Biochemist: The target is a DUF4595 domain-containing protein from Bacteroidota: MRTIILLTLFAFPFLVHGQSKKDAKKNKVKSATVVQINHSDEGENRFKESYIEFDKQGNTVLEIEYSKDGSIKNKTTAKYDAYENRIEETYFNSKDNAIIKRTFKYNANNDRIEETESKDDVFIKKTTFNYDVKGLKTNKKIYNKSESLKSEKKWSYEYYN

The starting minibinder is: MTLKELADELGLEEFAAQVSSRVDKDEYDLKELKTTYDPDDKDDYTEEFELTNVKTGETAEVYAPAGVSGRAFFQKVLQAIKEMQ

This is the structural model for those sequences.
């Protein structure tokens, strides 16, 4: 019987992140750098492969992946509120050469009620959510780049007594 | 898992101590029941948990929509305990 397996299943999306966060917080890690060193008959080649920063709570606030020439291949940033909810994130990929920015809002129960997305500071999409008193999602609305309602989903629940 | 184990896994040492002082840490158990996804959006999901008072057998449901932080989730669990008392 595998109690560890059950914990892993329960941990799967946010407890996996909590493990990395726990280690960074416990050890007071501010940043980490990875250098790749390739050894060949012609000698040694080394380059900075990645860089990651944490806040004091162990949350990742910056992550950079580099190309061998030192240029940025991928870059992500994140910001958090006092409840450690992610309120902003950015993503850059050199192939697309564009910055995707997402922002998030939360209700008093810390449930995410709004997501926005922009590309190079141009608004693309907004999604909103509503919840009932049990915390179950009851409504989802997607607004297009003109801020017109594009689609809506509604959930209805029946309960055993 | 116990609430102390959950707080430790989430790196919430201050909440682990708070659980010990305000709530009997070994009298509640948390078990994940299922995760429900929006079929059109894999990043839109909700995890459902069952909180059990192991002494009385009473249960409560706690829901974790996508994006909820570990700290926020732990607060939801504490609120559910308060409502069970």

Structural biologist: All structures and outcomes here are computed predictions, untested by experiment.

Biochemist: Is the D38->S, S69->T, R71->E mutant predicted to bind more weakly than the starting design, or more strongly?

Structural biologist: Much more weakly, most likely, and no reliable pose emerges. Binder loop residue D38 originally pairs with target K140 and K153, while S69 hydrogen-bonds to target Y83 and N85. Helix residue R71 pairs with target E84, which glutamate might repel.

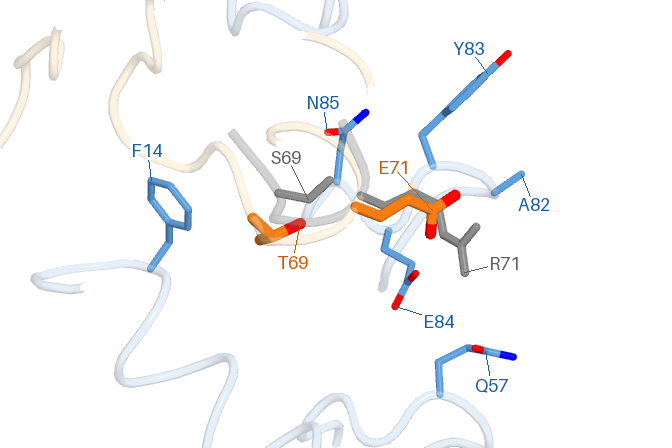
R71->E and S69->T overlaid on the earlier pose near target Y83, E84 and N85, with old side chains gray, new ones orange and target residues blue. Throughout, dashed lines are the polar contacts of just the one model drawn; some don't hold up in repeat predictions, and the text doesn't count them.

Biochemist: Characterise the predicted outcome of E47->F with Y63->P.

Structural biologist: Severely impaired binding is expected, with a shifted pose. Position 47 trades target P13 and F14 for L9. Proline, a poor fit for strands, loses the tyrosine's contact with target K134 and L136.

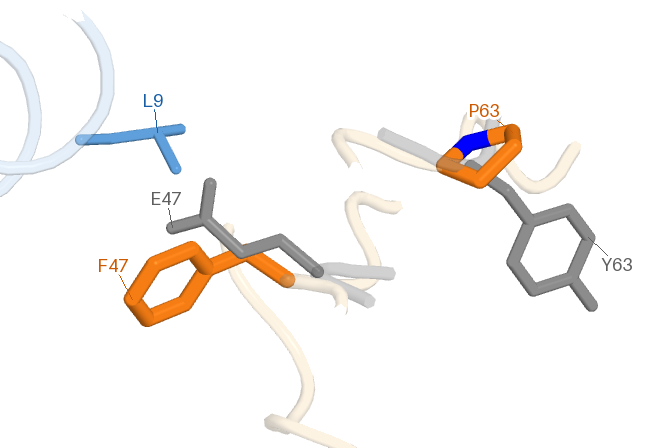
E47->F and Y63->P near target L9, with the old binder overlaid on the new pose.

Biochemist: Does D38->E with E47->P outperform the starting design?

Structural biologist: No, it is predicted to underperform badly. The longer E38 keeps its salt bridge to target K153 but loses K140. Proline may distort the binder's second strand, and the pose moves.

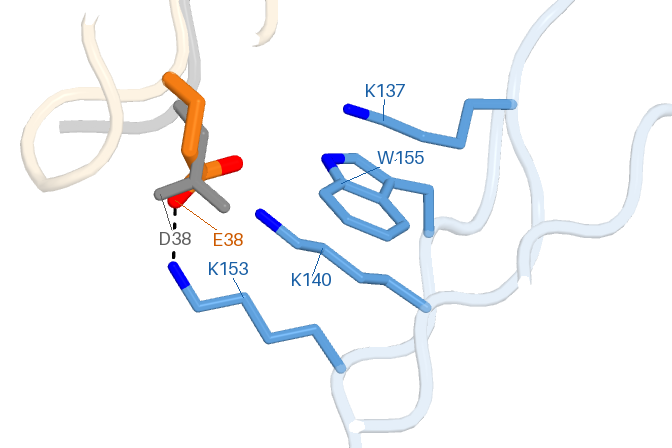
D38->E near target K140 and K153.

Biochemist: Do E47->K, P65->N and A72->G strengthen or weaken the complex?

Structural biologist: They are predicted to strengthen it, making this the running best. In the third strand, N65 still rests against target Y131 and adds hydrogen bonds to D111 and the G135 backbone, which may explain the gain. K47 and G72 only graze the target, while binder V68 now meets target N110.

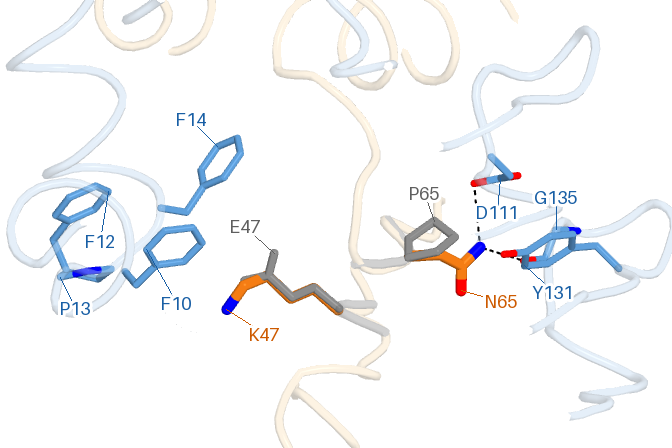
P65->N and E47->K near target F14, D111, Y131 and G135.

Biochemist: Would L10->F, Y63->L and V68->I make the predicted binding weaker or stronger?

Structural biologist: Probably neither, so the running best stands. The pose shifts, with positions 10 and 68 meeting target F10, and L63 keeping contact with target L136. These greasy contacts may offset binder K76's lost hydrogen bond to target N109.

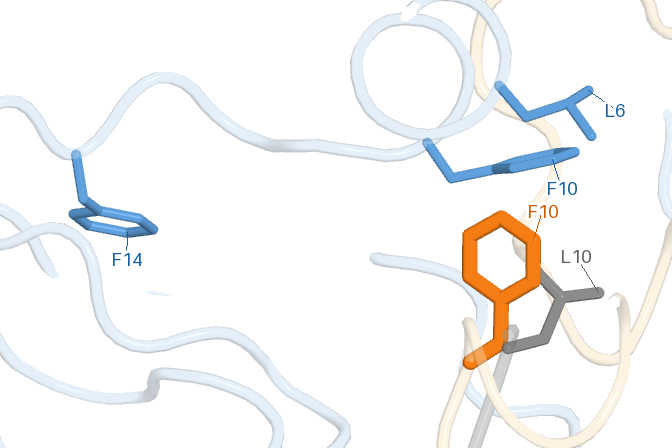
L10->F near target L6, F10 and F14.

Biochemist: What is the expected outcome of D44->R with K47->R?

Structural biologist: Greatly impaired binding is predicted, in an altered pose. Loop residue D44 pairs with target K137 and K140. Arginine reaches target E115 instead, but sits near R112 and K140, probably an unfavorable exchange. R47 lies against target L9.

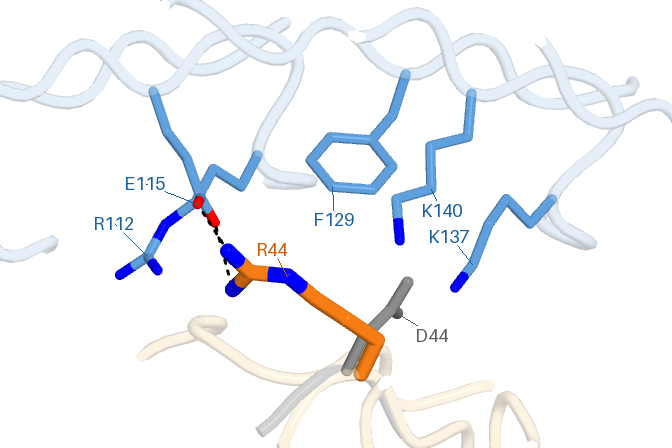
D44->R among target R112, E115, K137 and K140.

Biochemist: Does A66->W with G67->D beat the running best?

Structural biologist: No, it falls far short in the prediction. Both loop positions go from brushing target R112 to pressing against it, and D67 adds a salt bridge. Those contacts don't explain the loss, though the loop may need small residues.

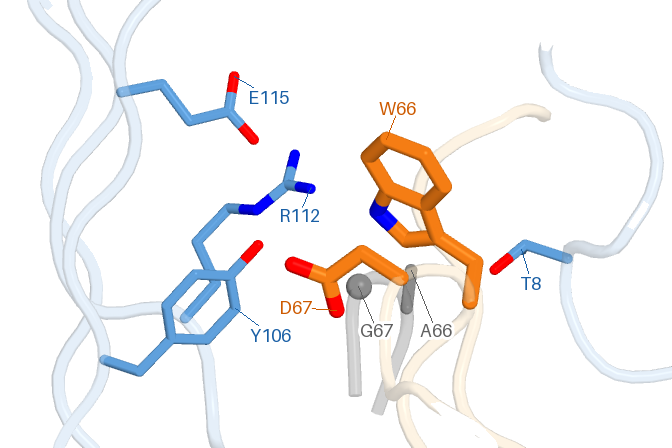
G67->D and A66->W near target Y106 and R112.

Biochemist: Do D40->N and D41->I strengthen or weaken the complex?

Structural biologist: They are expected to weaken it greatly. These loop aspartates pair with target K153 and K140 respectively. Neither neutral replacement holds a contact and the pose shifts, suggesting that charge matters here.

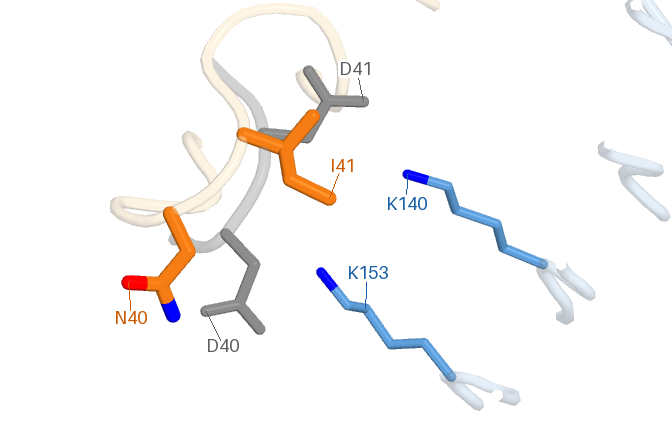
D40->N and D41->I near target K140 and K153.

Biochemist: Is the E9->H, K76->P mutant expected to bind more weakly or more strongly?

Structural biologist: Far more weakly, most likely, with no dependable pose. Binder E9 only skims the target around K22, but K76 bonds to target N109 and D111. Proline removes that amine and probably disrupts the third helix.

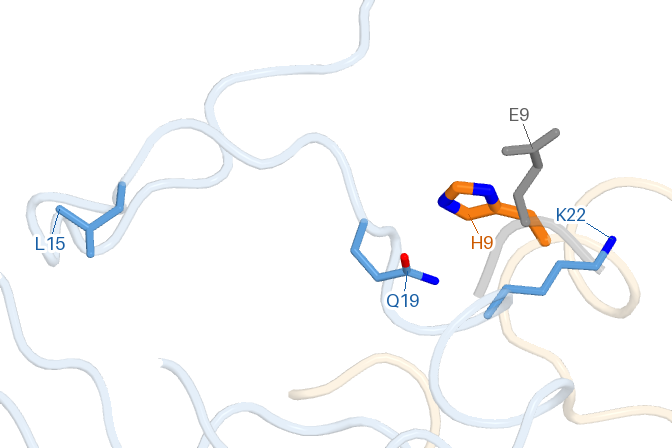
E9->H near target L15, Q19 and K22.

Biochemist: Characterise the predicted outcome of S69->G with R71->K.

Structural biologist: Improved binding in the prediction, so this becomes the running best. Position 69 gives up its side-chain bonds and contacts target N85 through its backbone. K71 stays against target Y83 and E84, exchanging the salt bridge for a backbone hydrogen bond. Binder G67 gains bonds to target R86 and Y106, and D44 pairs with target R112. The loop may be settling closer.

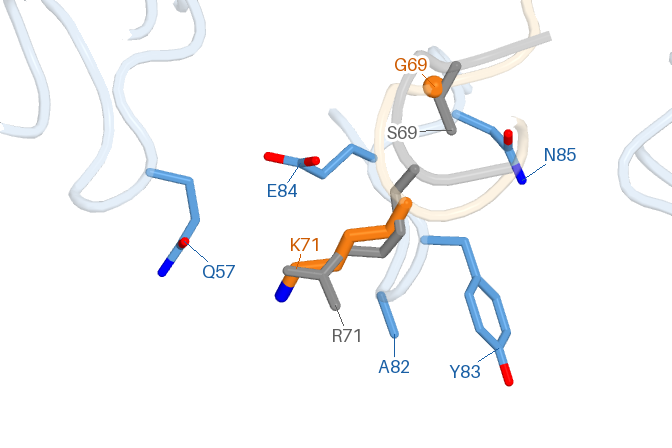
S69->G and R71->K near target Y83, E84 and N85.

Biochemist: Does the L12->I, V68->S, K71->E mutant outperform the running best?

Structural biologist: No, it is expected to do much worse, and the pose moves. Contact at position 12 stays marginal. S68 swaps packing against target N110 for a hydrogen bond, while E71 puts negative charge beside target E84, a plausible penalty.

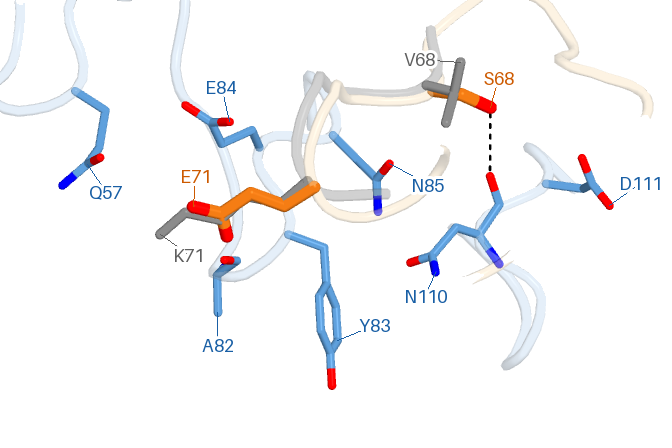
K71->E and V68->S near target Y83, E84 and N110.

Biochemist: Do E9->S, Y63->K and G72->I strengthen or weaken the complex?

Structural biologist: They are predicted to weaken it sharply, leaving no trustworthy pose. Binder E9 makes little contact, but Y63 rests on target L136, and G72 bonds backbone to backbone with target Y83. Isoleucine may crowd that close approach.

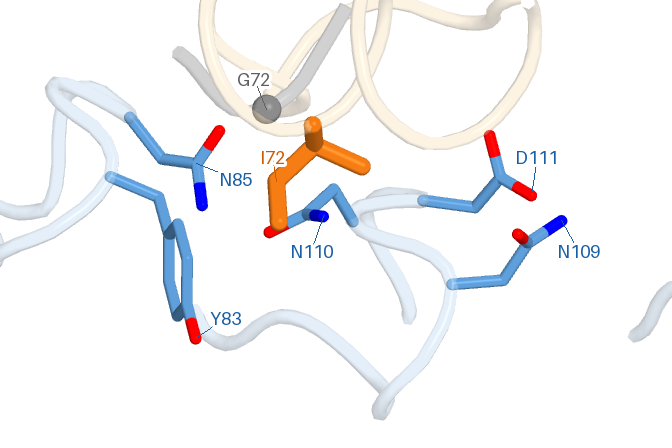
G72->I overlaid on the earlier pose near target Y83, N85 and N110.

Biochemist: Are D41->E, Y45->L and A66->D predicted to give weaker or stronger binding?

Structural biologist: Much weaker, most likely. E41 keeps target K140 and adds K125, and D66 pairs with target R86. However, the pose shifts, L45 loses the tyrosine's bond to target F12, and binder N65 lets go of target D111.

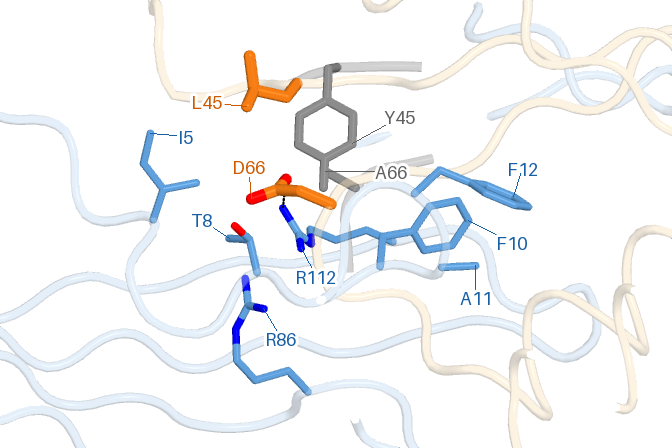
A66->D and Y45->L near target F12, R86 and R112.

Biochemist: What outcome is predicted for E14->D with D43->R?

Structural biologist: Improved binding is expected, and this takes over as the running best. Position 14 has no lasting contact either way. Loop residue 43, formerly just brushing target R112, now lies against target R102 and pairs with E115. That may outweigh having R102's and R112's positive charges nearby.

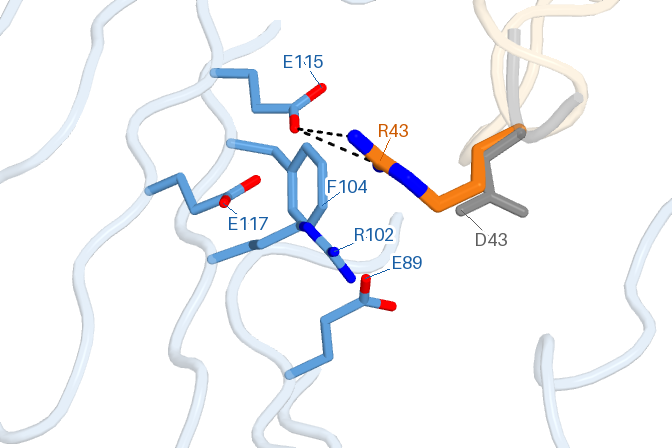
D43->R near target R102 and E115.

Biochemist: Does Y45->K with A64->K outperform the running best?

Structural biologist: No, it is predicted to underperform heavily. Neither strand position holds a target contact before or after. Binder K76 stops packing against target N109, but the contacts hardly explain so large a drop.

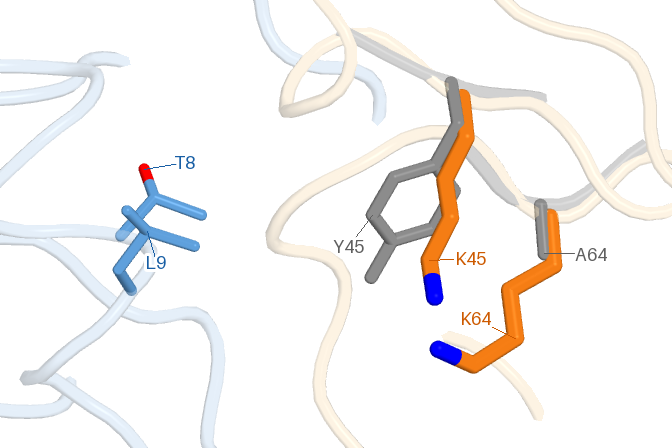
Y45->K and A64->K near target T8 and L9.

Biochemist: Do D8->Q, A66->Y and G69->S strengthen or weaken the complex?

Structural biologist: They are expected to weaken it considerably. Q8 bonds to target K22, Y66 leans on target R112, and S69 restores bonds to target Y83 and N85. Yet binder E9, L10 and R43 lose contacts with target K22, K21 and R102 respectively.

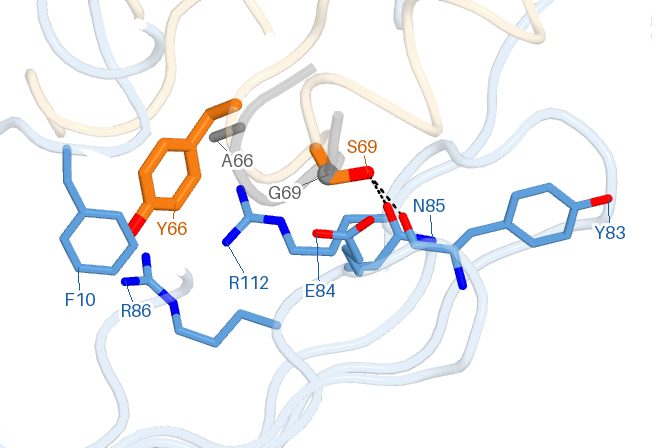
G69->S and A66->Y near target Y83, N85 and R112.

Biochemist: Which design is best overall?

Structural biologist: The one carrying E14->D, D43->R, E47->K, P65->N, S69->G, R71->K and A72->G, predicted to bind far better than the start: MTLKELADELGLEDFAAQVSSRVDKDEYDLKELKTTYDPDDKRDYTKEFELTNVKTGETAEVYANAGVGGKGFFQKVLQAIKEMQ

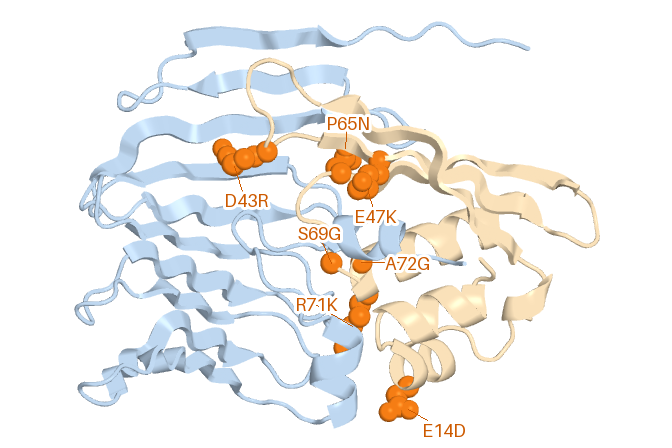
The final complex, with the target pale blue, the binder pale orange and changed side chains as orange spheres.

Biochemist: What does this target want from a binder?

Structural biologist: The predictions favor aspartates at binder positions 38, 40, 41 and 44, facing target R112, K137, K140 and K153, with arginine at 43 reaching E115. They favor a hydrophobic residue at 63 against target L136, asparagine at 65 and lysine at 76 for target D111, and valine at 68 against N110. Glycines at 67, 69 and 72 appear to let the backbone approach target Y83 through R86, with lysine at 71 alongside. Binder residues 9 to 11 add contacts with target K21, K22 and K25.

They disfavor removing the acidic loop's negative charges at 38, 40, 41 or 44, glutamate at 71, larger residues at 66, and prolines at 47, 63 or 76. Extra salt bridges alone are no guarantee. Every mutant combines edits, so each single-position preference remains an inference.